User: The target, a putative oxidoreductase from Enterobacterales, offers its N-terminal methionine to an antibody Fv. How does the interface look?

Target: MSDAIRVGLIGYGYASKTFHAPLIGGTPGMALTRVSSSEAGKVHADWPGVRVVSAAKDLLNDPDIELVVIATPNDTHFPLAKAALEAGKHVVVDKPFTVTLSQARELESLAKHCGRVLSVFHNRRWDSDFLTVRALINEGQLGGSVLL

Starting Fv: VH: DVQLQESGPSLVKPSQTLSLTCSVTGDSITKGKWSWIRKFPGNRLEYMGFVNYDGKTHYNPSLKSRISITRDTSKNQYYLDLNSVTTEDTATYYCANSKLDYWGQGTLVTVSA VL: DIVLTQSPATLSVTPGNSVSLSCRASQSIQRVLHWYQQKSHESPRLLIKYANILESGIPSRFSGSGSGTDFTLSINSVETEDFGMYFCQQDFQINLTFGGGTKLEIK

Reply: Target Met1 nestles between the chains, against heavy Tyr47 and light Tyr36 and Leu96. Complexes are modeled here, so every binding outcome is a prediction. Numbering runs sequentially along each chain; antibody residues are marked heavy or light, and the rest are the target's.

User: What happens with heavy Tyr53Trp plus light Arg31Asp and Phe92Tyr?

Reply: The calculation strongly disfavors this design. Heavy Tyr53 originally hydrogen-bonds to Gly115 and Arg116, while light Phe92 lies against Ala31 and Thr33. No reliable pose emerges, leaving the cause open.

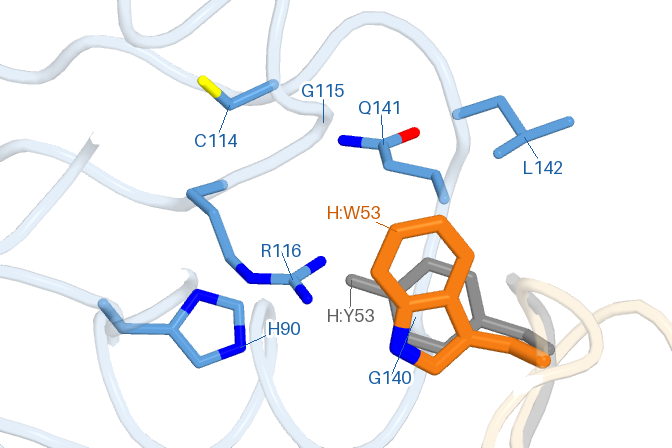
Heavy Tyr53Trp overlaid on the earlier pose near Gly115 and Arg116, with the old side chain gray, the new orange and target residues blue. Each close-up shows one of several predicted models, with close polar atoms joined by dashes; the text goes by what most predictions agree on, which may be fewer bonds.

User: And heavy Tyr53Lys, Ser98Gly and Asp101Asn?

Reply: Predicted binding is essentially unchanged, so the baseline stays. Heavy Lys53 trades tyrosine's hydrogen bonds for a like charge near Arg116, and heavy Asn101 releases Met1. New backbone bonding from heavy Gly98 to Ser2 may compensate.

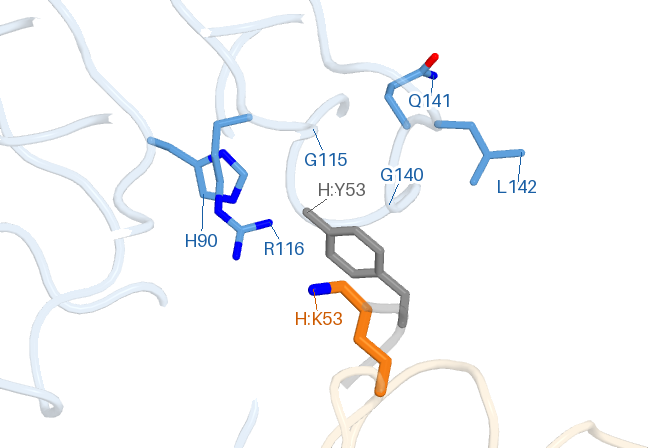
Heavy Tyr53Lys near Gly115 and Arg116.

User: What about heavy Thr30Leu with light Ser28Asn and Tyr50His?

Reply: They are expected to hurt. In CDR-L2, light His50 gains a hydrogen bond to Gly29 but loses tyrosine's packing on Ala4. Light Asn28 meets Gly49, and heavy Leu30 stays peripheral. Light Tyr36 also loses its bond to Met1, which may contribute.

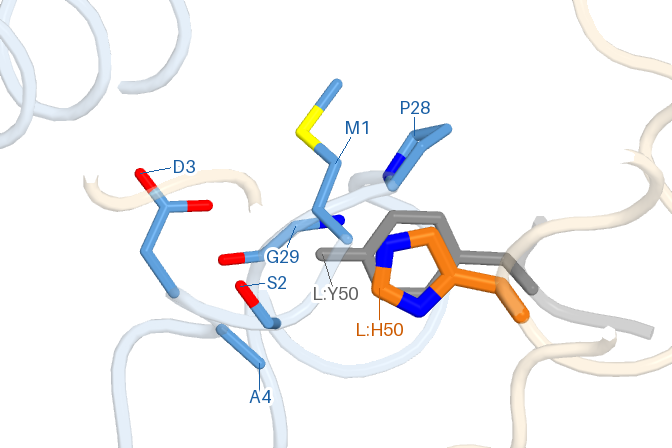
Light Tyr50His beside Ala4, Pro28 and Gly29.

User: Heavy Asp54Phe with light Arg31Gly and His34Lys?

Reply: Binding is predicted to suffer badly, and no dependable pose forms. Phenylalanine cannot reproduce heavy Asp54's salt bridge to Arg116, though the replacement of light His34, which touches Ser2, could also matter.

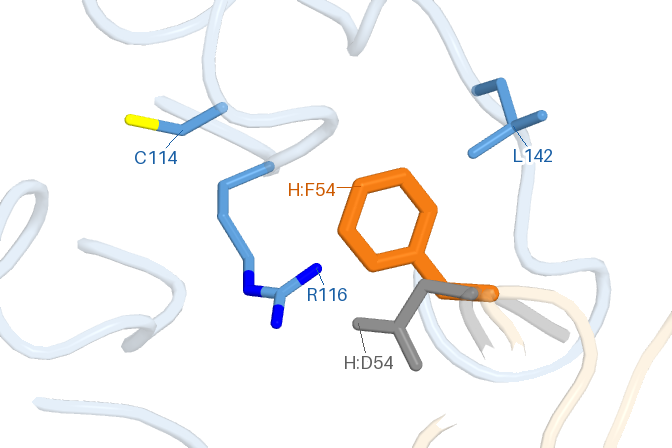
Heavy Asp54Phe overlaid on the earlier pose near Arg116.

User: How do heavy Tyr53Arg and Asp101Glu fare with light Val32Pro?

Reply: They are heavily disfavored, with placement uncertain. Heavy Asp101 bonds to Met1 in the baseline, and light Val32 grazes Ala4 and Ala31. Repulsion from Arg116 seems an insufficient explanation, since the design with heavy Lys53 holds level.

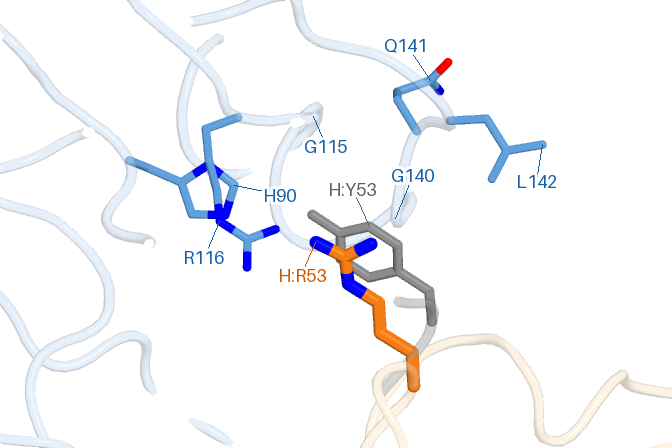
Heavy Tyr53Arg near Arg116 and Gly140.

User: Heavy Ser98Gly with light Ser28Ala and Gln93Ser?

Reply: This is predicted to improve binding and becomes the baseline. In CDR-H3, heavy Gly98 exchanges serine's packing on Met1 and Asp3 for a backbone hydrogen bond with Ser2, perhaps because glycine allows a closer approach. Both light replacements make only glancing contact, but no single change can claim the gain.

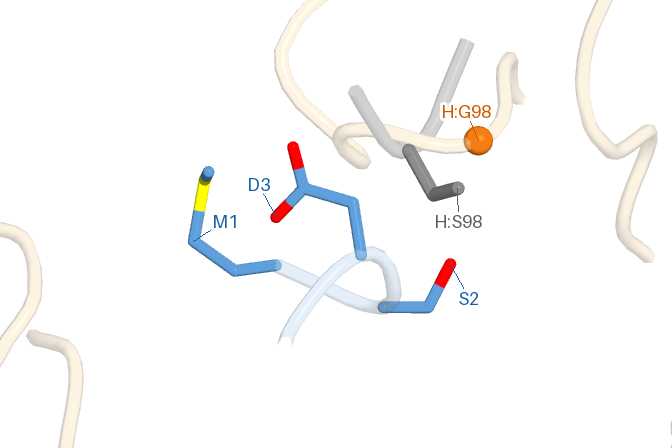
Heavy Ser98Gly beside Met1, Ser2 and Asp3.

User: Then heavy Asp101Asn with light Gln27Asn and Phe92Trp?

Reply: The calculation favors them, and all carry forward. In CDR-L3, light Trp92 keeps phenylalanine's packing on Ala31 and Thr33, reaches Gly49 and hydrogen-bonds to Leu32's backbone. Its larger ring and NH donor plausibly suit this strand. Light Asn27 retains a bond to Gly49 and adds packing; heavy position 101 lacks steady contact before and after.

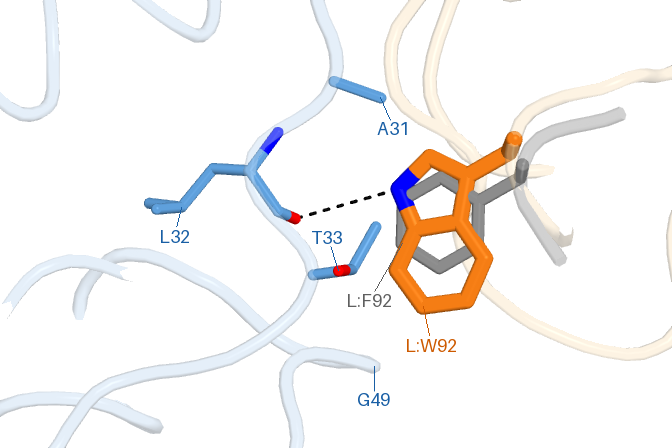
Light Phe92Trp among Ala31, Leu32, Thr33 and Gly49.

User: What of heavy Asp54Thr with light Asn27Tyr and Asp91Thr?

Reply: They are expected to hurt considerably, and the model finds no convincing pose. Light Asp91 bonds to the backbone of Asp3 and Ala4, a role threonine may fill poorly. Light Asn27's bond to Gly49 is also at stake, while heavy Asp54 only brushes this baseline's target.

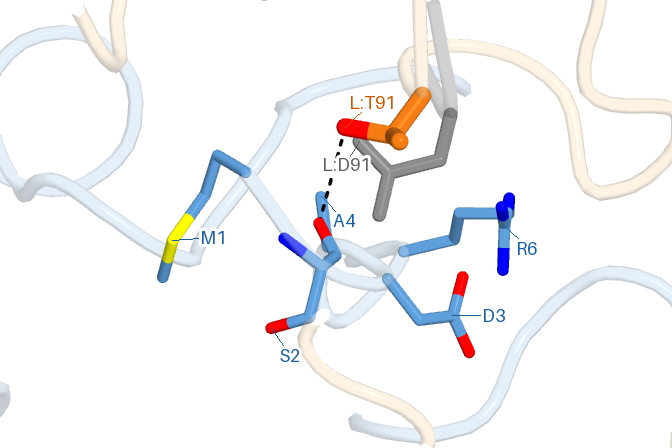
Light Asp91Thr near Asp3, Ala4 and Arg6.

User: Heavy Ser35Thr and Tyr53Phe with light Lys49Val?

Reply: Predicted binding is sharply impaired. Heavy Phe53 preserves packing on Gly140 and Leu142, but heavy Thr35 leaves Ser2, and light position 49, in the framework, shifts from Met1 to Ser2. Heavy Lys33 and Gly98 lose their bonds to Ser2, suggesting a disturbed N-terminus that new salt bridges cannot offset.

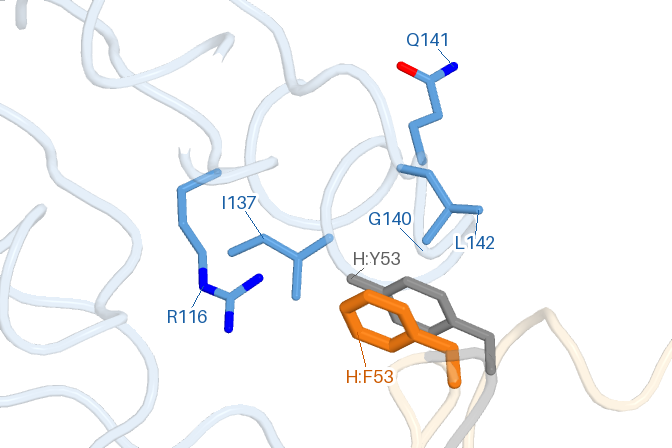
Heavy Tyr53Phe beside Gly140 and Leu142.

User: And heavy Gly32Phe with light Gln30Asn and Tyr50Phe?

Reply: These are disfavored by a wide margin, although heavy Phe32 gains contact with Glu139. The shorter light Asn30 bonds to Gly25 instead of Leu32 and leaves Trp47. Light Phe50 lacks the hydroxyl that bonds to Asp3. Light Trp92 loses its Leu32 bond too, so the light chain's grip seems loosened.

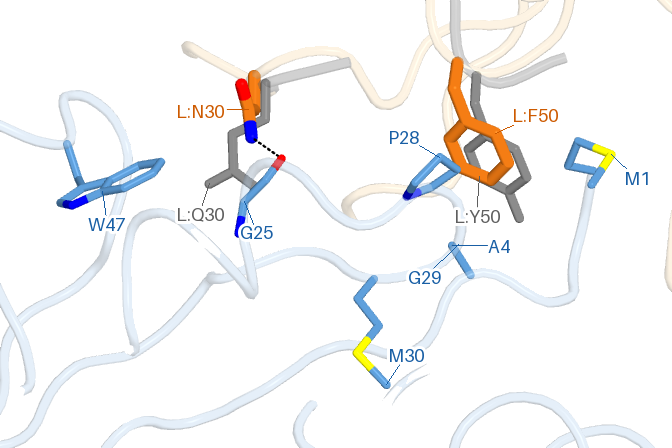
Light Tyr50Phe and Gln30Asn near Gly25, Pro28, Gly29 and Trp47.

User: What about light Gln30Phe, Trp92Lys and Ser93Ile?

Reply: A large loss of binding is predicted, without a trustworthy pose. Light Gln30 and Trp92 both bond to Leu32's backbone in the baseline, and light Ser93's backbone bonds to Arg6. Phenylalanine has no donor and lysine no broad ring, which may unsettle this patch.

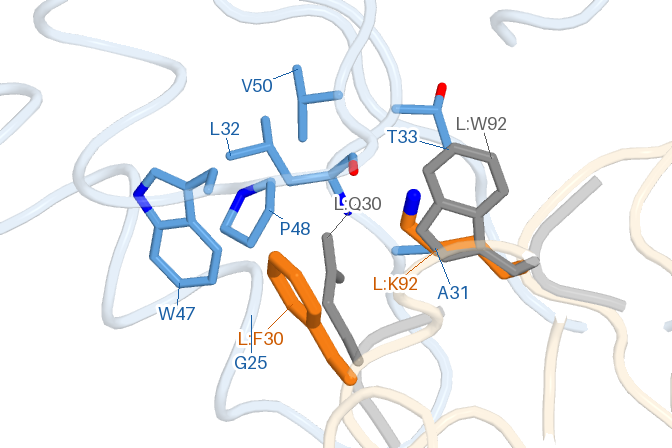
Light Trp92Lys and Gln30Phe overlaid on the earlier pose near Leu32, Thr33 and Trp47.

User: Heavy Lys99Arg with light Ala28Val and Gln30Phe?

Reply: The calculation strongly disfavors these too, and cannot place them confidently. Heavy Lys99 and light Ala28 start against Met1 and Pro48, respectively. Light Phe30 recurs, casting suspicion on the loss of glutamine without isolating it.

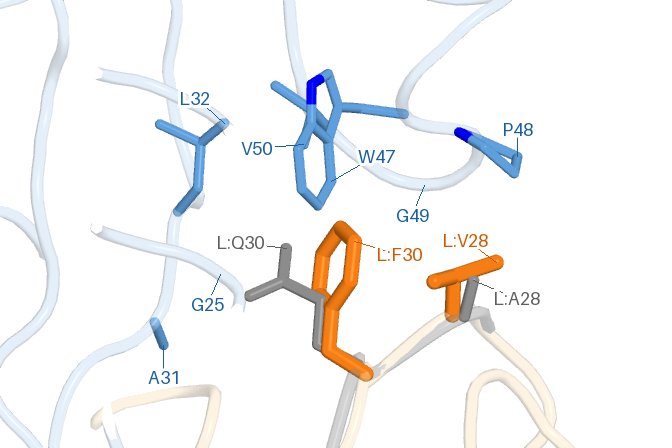
Light Gln30Phe and Ala28Val overlaid on the earlier pose near Leu32, Trp47 and Pro48.

User: Heavy Asn52Ser and Leu100Asn with light Asn27His?

Reply: They are expected to help, and form the new baseline. Light His27 preserves the Gly49 contacts, heavy Ser52 remains unengaged, and heavy Asn100 gives up Met1. The N-terminus rearranges: heavy Gly98 loses its Ser2 bond, heavy Phe50 meets Ser2, and heavy Lys33 bonds to Ala4. These contacts do not clearly explain the gain.

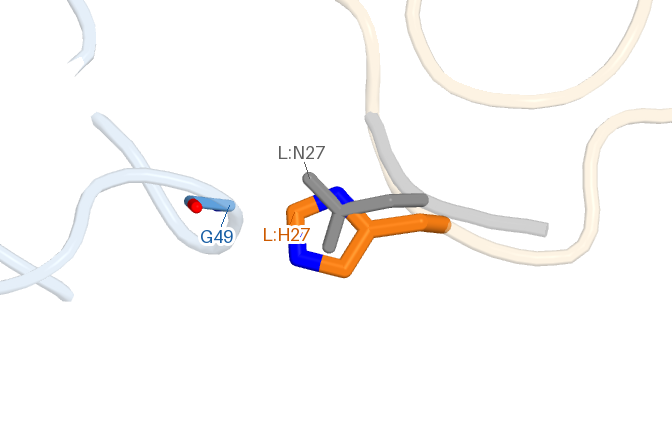
Light Asn27His beside Gly49.

User: How about heavy Lys33Asn, Ser35Lys and Phe50Tyr?

Reply: That is predicted to impair binding. In CDR-H1, heavy Asn33 touches Asp3 but forfeits lysine's Glu66 salt bridge and Ala4 bond. Heavy Tyr50 leaves Ser2, and heavy Tyr53 leaves Glu66. Heavy Lys35 pairs with Asp3, apparently an inadequate substitute.

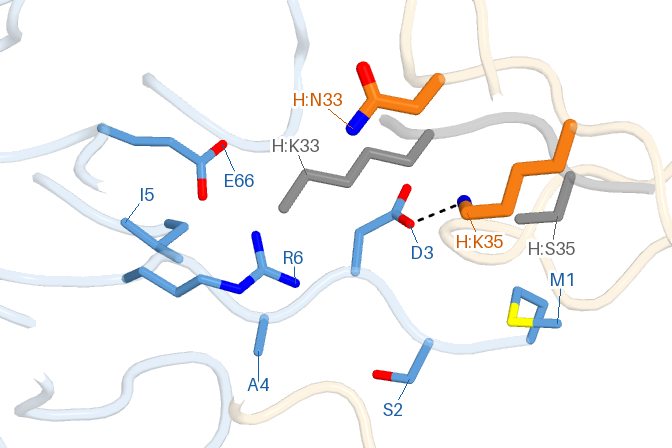
Heavy Lys33Asn and Ser35Lys near Asp3, Ala4 and Glu66.

User: And heavy Asp54Glu with light Asp91Glu and Trp92Phe?

Reply: The design is disfavored. Heavy Glu54 keeps the Arg116 salt bridge, but light Glu91 loses aspartate's bridge to Arg6 despite extra backbone bonding. Light Phe92 surrenders Ala31 packing and the Leu32 bond. Side-chain shape seems to matter even with charge conserved.

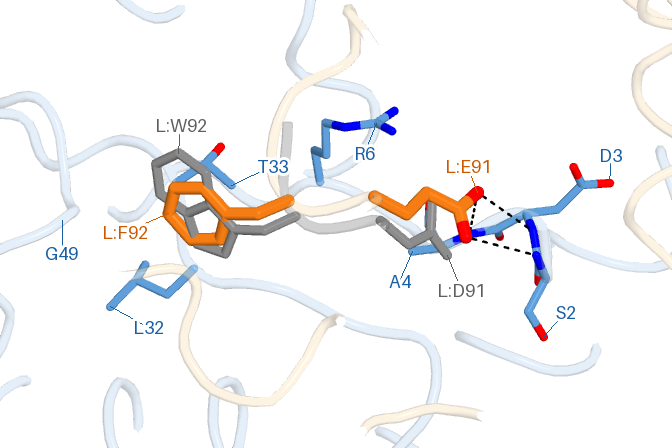
Light Asp91Glu and Trp92Phe near Arg6, Leu32 and Thr33.

User: Which design comes out best?

Reply: The one carrying heavy Asn52Ser, Ser98Gly, Leu100Asn and Asp101Asn with light Gln27His, Ser28Ala, Phe92Trp and Gln93Ser. The calculation favors it greatly over the start, with a confident interface.

Sequence: VH: DVQLQESGPSLVKPSQTLSLTCSVTGDSITKGKWSWIRKFPGNRLEYMGFVSYDGKTHYNPSLKSRISITRDTSKNQYYLDLNSVTTEDTATYYCANGKNNYWGQGTLVTVSA VL: DIVLTQSPATLSVTPGNSVSLSCRASHAIQRVLHWYQQKSHESPRLLIKYANILESGIPSRFSGSGSGTDFTLSINSVETEDFGMYFCQQDWSINLTFGGGTKLEIK

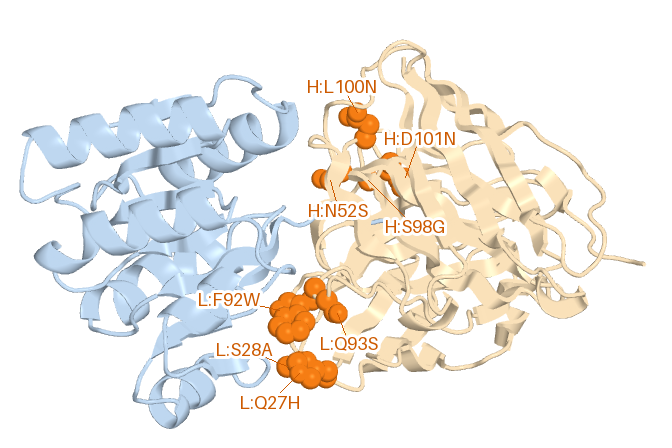
The final complex, target pale blue and binder pale orange, with changed side chains as orange spheres.

User: What does this target want from a binder?

Reply: The predictions favor enclosing the N-terminus, with heavy Trp103 and light Leu96 against Met1, a small residue at heavy 98, and light Asp91 bonding to the Asp3 and Ala4 backbone while pairing with Arg6. They favor hydrogen-bond donors along the neighboring surface: light Gln30 and the broad Trp92 for Leu32, His27 for Gly49, and Tyr50 for Asp3 and Gly29. Heavy Lys33 and Asp54 complement Glu66 and Arg116, with heavy Tyr53 also bonding to Glu66.

They argue against removing those charges or donors, putting phenylalanine at light 30, or changing the length of light Asp91. Because replacements come in groups, each preference remains an inference.